# Reading a nanobody interface on a pentapeptide repeat protein

A lysine stood out on the target, a pentapeptide repeat-containing protein from Paenibacillaceae. It lay among exposed loops, and the starting nanobody met it with both acidic and hydrophobic side chains. All structures and binding effects here came from a model and are not experimental findings.

Target sequence: MRIHTELTLAEFKELLRSGENHFSNIEVIESGELHDYNLDEVVFEECILTLDFSSSTFRKAKVIDSNIKTCIFANANLSNAEFINNSIEHCIFSHADITGITFVQNSRYSSECTLQDLMELVKE

Starting nanobody: QVQLQESGGGLVQAGGSLRLSCAASGSISGFAIQGWYRQAPGKQRELLASIAPDGRTYYADSVKDRFTISRDNAKNTVYLQINSLKPEDTAVYYCNSEGPRLRNEDIQYWGQGTQVTVSS

This is the structural model for those sequences.
Amino acid sequence: MRIHTELTLAEFKELLRSGENHFSNIEVIESGELHDYNLDEVVFEECILTLDFSSSTFRKAKVIDSNIKTCIFANANLSNAEFINNSIEHCIFSHADITGITFVQNSRYSSECTLQDLMELVKE
Amino acid sequence: QVQLQESGGGLVQAGGSLRLSCAASGSISGFAIQGWYRQAPGKQRELLASIAPDGRTYYADSVKDRFTISRDNAKNTVYLQINSLKPEDTAVYYCNSEGPRLRNEDIQYWGQGTQVTVSS
């Protein structure tokens, strides 16, 4: 059993406000909304997130080895981001900008979700 | 500890319908993703439908338009309405619930299964 550093949503938002952009081995223990946030170049590594990032920016962000099931990236700018080896069941990517995205080894409903699959999900 | 119990299976004529129920005892996390799977003899268990805590749903292509997953939080029960049944739908149907998340290691709870048999 692995233990994550647990953060409330409020604690997580405060770290972002203070300029922290590298999160390793954390769990945000609440769902909630981070609409219109600037998360450019953020790094999530080995994290557990269940957050609504609608209309936020993730330019050049890295999301690696993370459980992001149920996260929402509707209308988000994901250009040049890296999503590598994540669990993404029930994620929403509708109308996200995925120009230049690296999207490999992500799992969705017991199968790999390929970049081609993601290109269809953004149209939903 | 969570225990899941399926019910509602049985023998049905092709074209018929059944409603499967999955009652949970114990506490289910508010972050639980719940789903229905089936396994026919000699085949791998397959995901049919899944429902997120906020009500978002997923359906496998093989059952889209015929099956509907739903949840009654007051009764701690998840349902699968299975319509327009075909002999190919004959299988043991299992419900599943994810437990609390721990660093990409989801704990899963499974019911014992309920048999659905569709005669032609």

Numbering runs sequentially along each chain and follows no antibody scheme. The lysine was target Lys69, approached mainly by the binder's CDR3 loop, while CDR2 lay against target His90. Each mutant was built on the working design, the best up to that point, and compared with it.

## A52L, T57F and R103H

In CDR2, Ala52 rested on target His90 and Thr57 grazed it. Arg103 in CDR3 brushed target His4, Glu46 and Ile48. These replacements in the binder greatly weakened predicted binding. No reliable pose emerged, so the cause could not be traced.

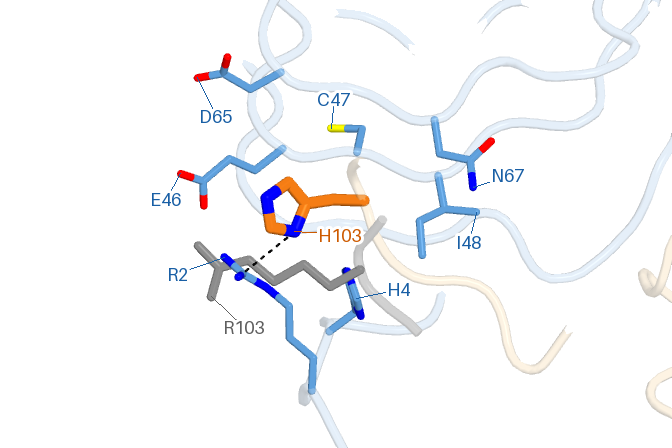
R103H near target His4, Glu46 and Ile48, with the old side chain gray, the new one orange and target residues blue. Each close-up shows one of several predicted models, with close polar atoms joined by dashes; some don't hold up in repeat predictions, and the text doesn't count them.

## F31H, E98F and R101G

Phe31 in CDR1 touched target Ile29, and Glu98 in CDR3 formed a salt bridge with target Lys69. Arg101 lay along target Ile48, Thr50 and Lys69, with hydrogen bonds to Asn67 and the Lys69 backbone. With these replacements, the binder's modelled hold loosened. His31 met target Ser31, but Phe98 and Gly101 made only glancing contact. Losing both a charge partner and a long side chain was the likely cost.

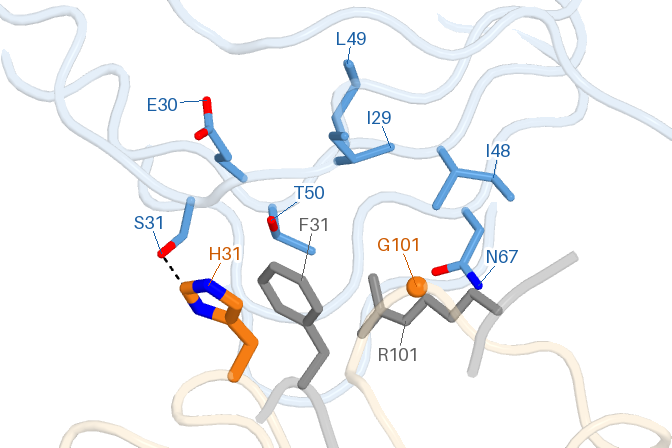
R101G and F31H beside target Ile29, Ser31, Ile48 and Asn67.

## S50G

Ser50 in CDR2 formed a hydrogen bond with target His90. With glycine there, predicted binding was far poorer, and the model found no convincing pose. This lone replacement suggested that the serine mattered, either through its hydroxyl or by restraining the backbone.

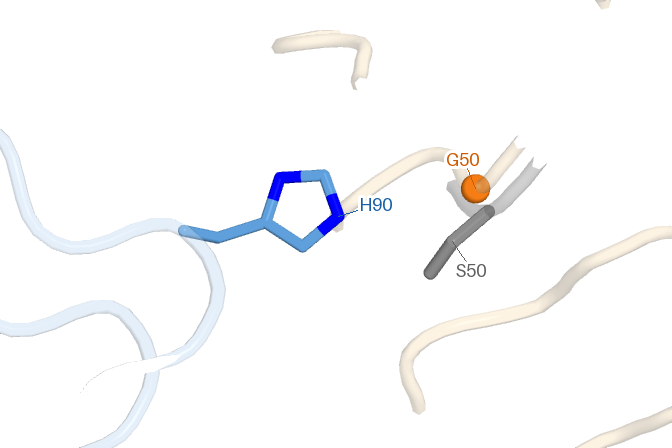
S50G beside target His90.

## I33Y, R56K, Y58L and E105N

Ile33 in CDR1 touched target Lys69, Thr70 and His90. Arg56 in CDR2 hydrogen-bonded to the target backbone at Thr70 and His90, and lay against Ile72 and Ile92. Tyr58 met target Tyr109, while Glu105 in CDR3 skimmed the target's N-terminus. Introducing these replacements sharply lowered predicted binding. The pose was too uncertain to single out any of them.

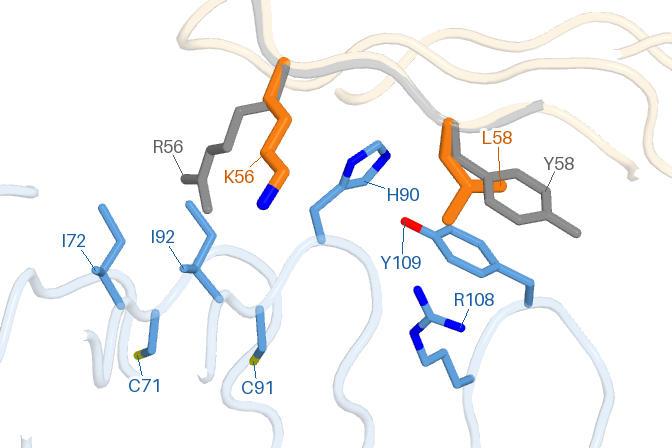
R56K and Y58L, laid onto the earlier design's pose, near target Ile72, His90, Ile92 and Tyr109.

## F31H, S50G, T57S and E105N

Phe31 touched target Ile29 and Ser50 bonded to target His90, whereas Thr57 and Glu105 were peripheral. Per the model, this set probably lowered affinity a great deal. His31 gained hydrogen bonds to target Thr50 and the Ile29 backbone, but Gly50 scarcely reached His90. Since S50G had done badly alone, it was the leading suspect.

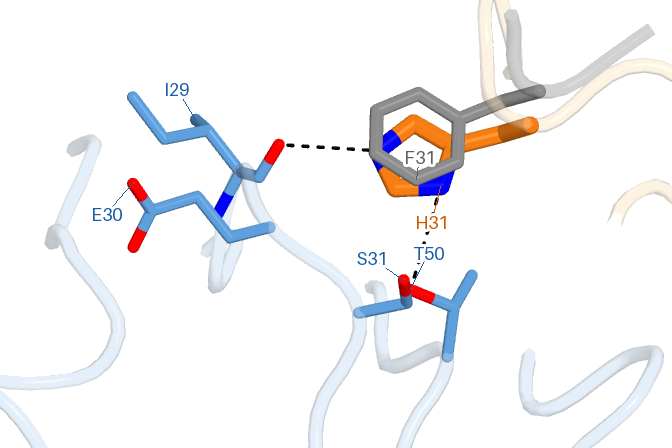
F31H among target Ile29, Glu30, Ser31 and Thr50.

## F31K, I33M, R56N and L102N

Phe31 and Ile33 supplied the CDR1 contacts, Arg56 bonded to the target backbone, and Leu102 in CDR3 brushed target His4 and Ile48. The result was a steep decline in computed binding, with no dependable pose. Asparagine may have been too short to substitute for Arg56, though the other replacements confounded that reading.

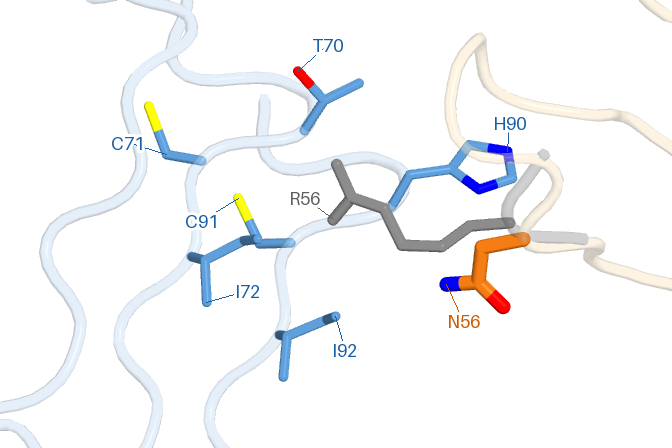
R56N near target Thr70, Ile72, His90 and Ile92.

## G99V

Gly99 in CDR3 had no lasting contact with the target. Valine at this position strengthened predicted binding, and the mutant became the working design.

Val99 made no lasting contact either, but the pose shifted. Binder Arg101 left target Ile48 and the Lys69 backbone, gained a salt bridge to Glu27, and bonded to Asn67 through its own backbone. Valine permits fewer backbone conformations than glycine, so it may have acted by shaping the loop.

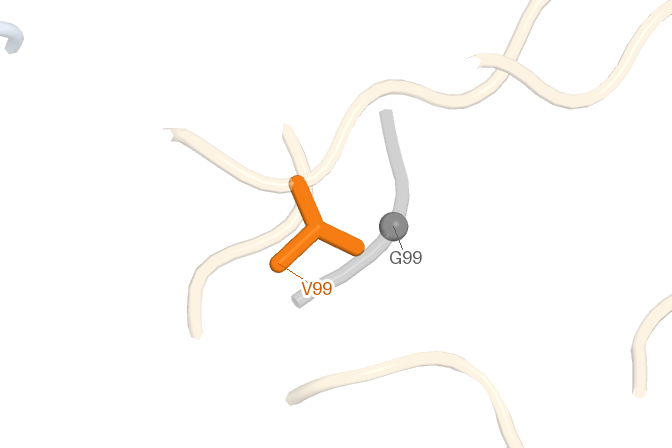
G99V, with no target residue close enough to be drawn.

## P53R, Y58E, P100L and L102Y

Pro53 in CDR2 grazed target Thr70, and Tyr58 rested on target Tyr109. In CDR3, Pro100 skimmed target Ile48 and Asn67, while Leu102 lay against His4, Glu46, Cys47 and Ile48. With these replacements, the modelled hold tightened, and all were carried forward.

Arg53 hydrogen-bonded to target Ser31. Glu58 touched target His90, paired with Arg108 and bonded to Tyr109. Leu100 settled against target Lys69, and Tyr102 bonded to His4 and the Asn25 backbone. Binder Phe31 lost its contacts, but the added polar and hydrophobic pairings apparently outweighed that. No replacement could be credited individually.

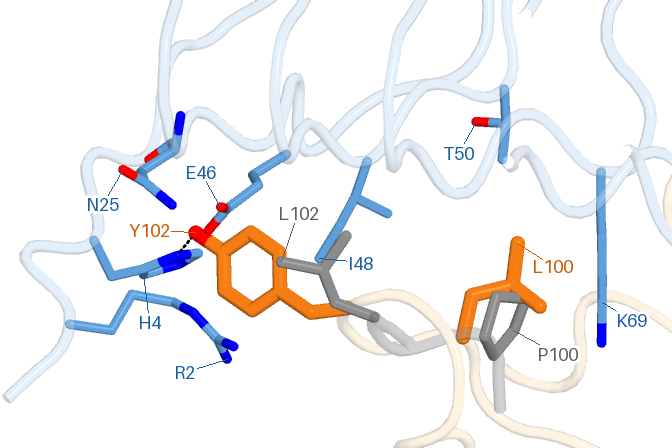
L102Y and P100L near target His4, Asn25, Ile48 and Lys69.

## S50D, R56K and E105Y

Ser50 now bonded to target His90 and Tyr109, Arg56 still held the target backbone, and Glu105 paired with target Arg2. Once these were replaced, predicted binding was poorer. Asp50 kept the serine's bonds, but Tyr105 lost the salt bridge. Lys56 still lay on target Ile72 and Ile92 without bonding to the backbone, suggesting that positive charge could not stand in for arginine's broad guanidinium group.

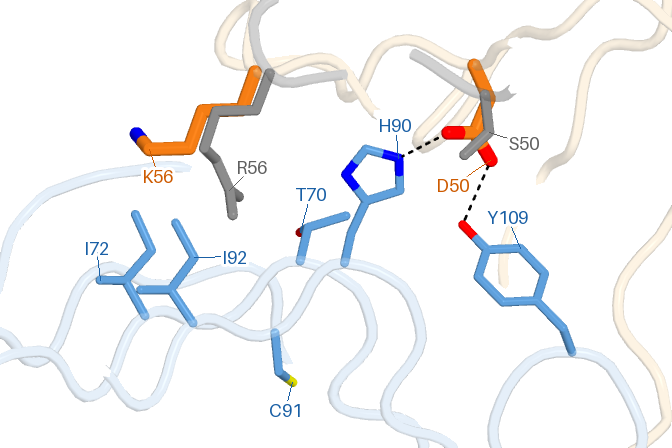
R56K and S50D near target Thr70, Ile72, His90, Ile92 and Tyr109.

## I33L, R56L, E58Y and D106T

Ile33 touched target Lys69, Arg56 bonded to the target backbone, and Glu58 paired with target Arg108. Asp106 in CDR3 engaged target Asn67 and Lys69. Introducing these replacements lowered computed binding substantially. Leu56 and Tyr58 kept surface contact without the polar bonds, Leu33 no longer reached Lys69, and Thr106 hardly met its partners. Hydrophobic contact seemed a poor exchange for hydrogen bonds and salt bridges here.

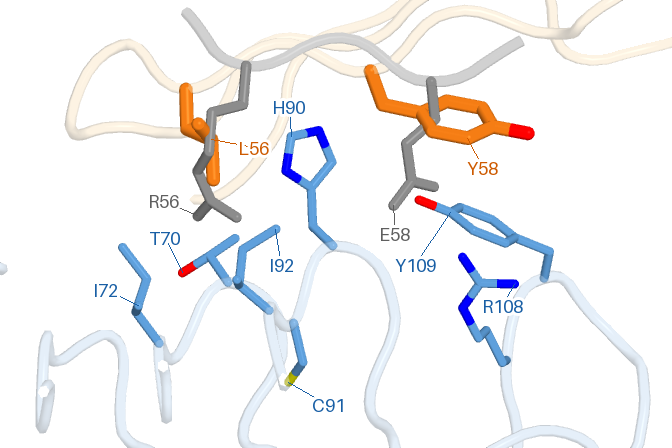
R56L and E58Y near target Ile72, His90, Ile92, Arg108 and Tyr109.

## E58T, L100Q and R101K

Glu58 engaged target His90, Arg108 and Tyr109. Leu100 leaned on target Lys69, and the backbone of Arg101 bonded to target Asn67. Per the model, these replacements probably reduced affinity severely. No trustworthy pose remained, though the loss of the acid and the hydrophobic leucine were plausible causes.

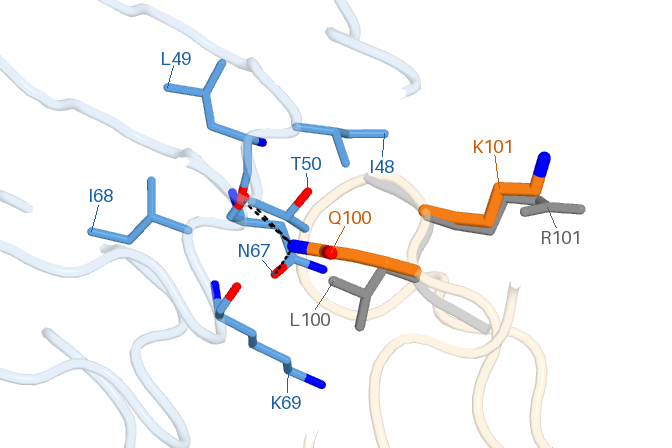
L100Q and R101K near target Ile48, Asn67 and Lys69.

## R56Y, E98I and R101L

Arg56 held the target backbone, Glu98 paired with target Lys69, and Arg101 bonded to target Asn67. Making all of them uncharged brought a large decline in predicted binding. The model could not place the binder with confidence, which was consistent with a need for polar anchors but did not show which.

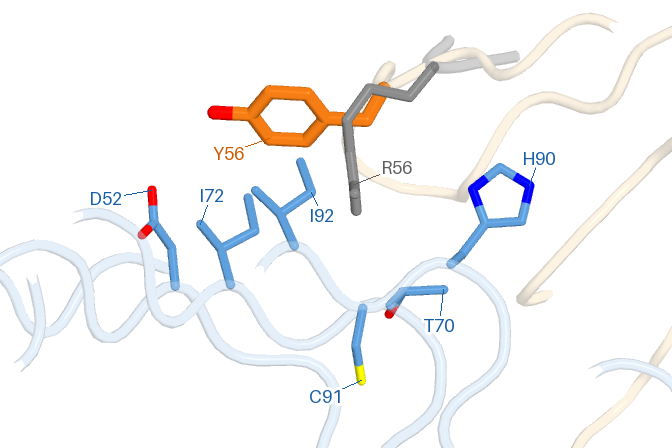
R56Y near target Thr70, Ile72, His90 and Ile92.

## A52F, Y102L and E105N

Ala52 touched target His90, Tyr102 bonded to target His4 and Asn25, and Glu105 paired with target Arg2. These replacements in the binder strengthened predicted binding and entered the working design.

The pose shifted, with Phe52 covering target Thr70 and His90 and the restored Leu102 lying on Glu46, Cys47 and Ile48. Arg53 spread over target Glu30 and Ser31 and bonded to Thr50. Asn105 had no steady partner, and Ser50 lost its bond to His90, which now bonded to Glu58. The aromatic ring may have seated CDR2 better, but its effect was not isolated.

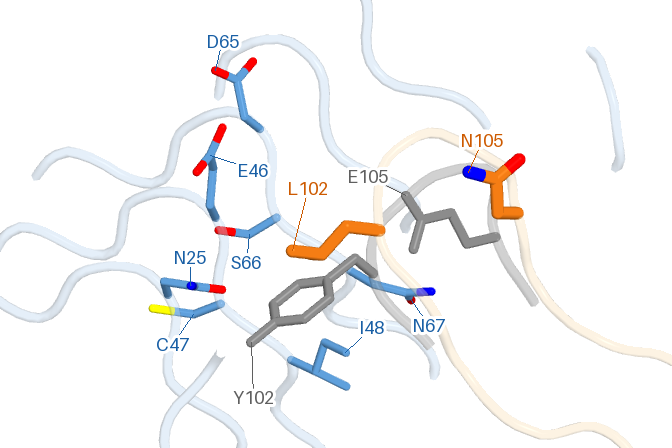
Y102L and E105N, with target Glu46, Cys47, Ile48 and Asn67.

## N104R

Asn104 in CDR3 only brushed target Ser87. With arginine there, the modelled hold was essentially unchanged, so the working design kept asparagine. Arg104 bonded to target Asn85 and the Gln105 backbone. Such bonds at an exposed edge may barely repay the cost of displacing water and ordering a long side chain.

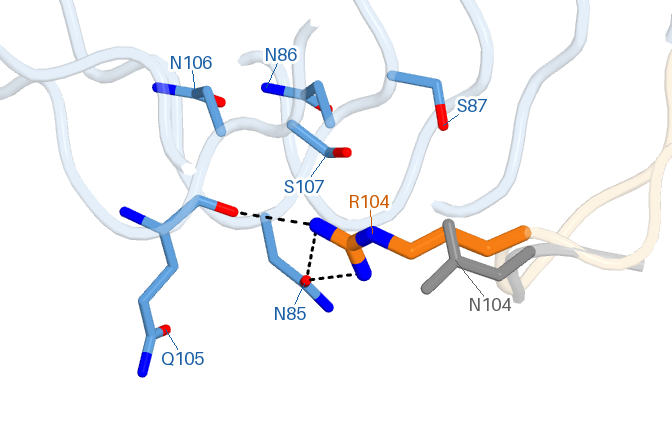
N104R near target Asn85, Ser87 and Gln105.

## F52Q, R53K and R101I

Phe52 covered target Thr70 and His90, Arg53 engaged target Glu30, Ser31 and Thr50, and Arg101 bonded to target Asn67. With these replaced, predicted binding was much poorer. Gln52 lost His90, and Lys53 made only faint contact. Ile101 preserved the backbone bond, so the CDR2 losses were the likelier explanation.

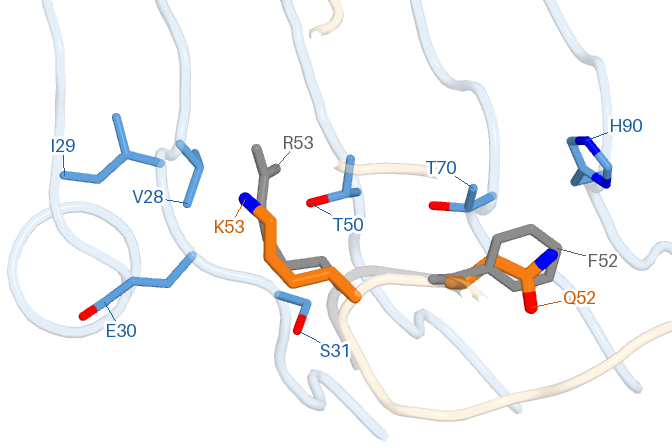
R53K and F52Q near target Glu30, Ser31, Thr50, Thr70 and His90.

## R53M, E58T and L102M

Arg53 bonded to target Thr50, Glu58 bonded to target His90, and Leu102 lay on target Glu46, Cys47 and Ile48. Introducing these replacements lowered predicted binding. Met102 kept leucine's contacts and added target Ser66. Met53 stayed on Glu30 and Ser31 without bonding to Thr50, and Thr58 lost steady contact, so the missing hydrogen bonds were probably responsible.

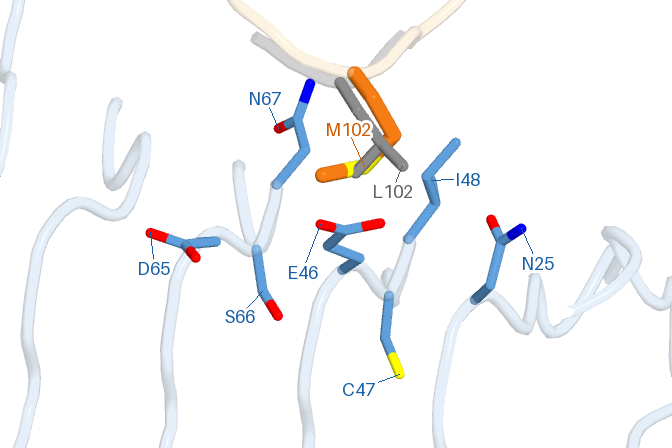
L102M beside target Glu46, Cys47, Ile48 and Ser66.

## What this target wants from a binder

The best design was the mutant made with A52F, Y102L and E105N. Relative to the start, it carried A52F, P53R, Y58E, G99V, P100L and E105N. Its predicted binding was far better, and its interface was modelled with confidence.

Final nanobody: QVQLQESGGGLVQAGGSLRLSCAASGSISGFAIQGWYRQAPGKQRELLASIFRDGRTEYADSVKDRFTISRDNAKNTVYLQINSLKPEDTAVYYCNSEVLRLRNNDIQYWGQGTQVTVSS

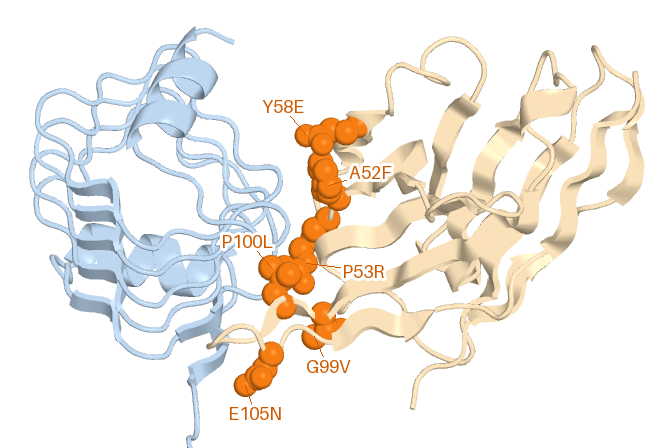
The whole final complex, with the target pale blue, the binder pale orange and side chains that differ from the start as orange spheres.

Around target Lys69, the predictions favored acids at binder positions 98 and 106, with hydrophobic Ile33 and Leu100 alongside. Elsewhere in CDR3, they favored valine at 99, apparently for loop shape, and leucine at 102 against target Ile48. Binder Arg103 paired with target Glu46, and Arg101 bonded to Asn67 through its backbone.

Around target His90, they favored an aromatic ring at binder position 52 and glutamate at 58. Arginine suited position 53, where it reached target Thr50, and position 56, where it bonded to the target backbone while lying on Ile72 and Ile92. Most of these preferences were inferred from grouped replacements.

The predictions argued against glycine at 50 and against removing the acids around Lys69. Every mutant that replaced Arg56 or Arg101 also fared worse, even with lysine, although neither was replaced alone. Extra hydrogen bonds at the rim, as at position 104, brought no clear predicted gain.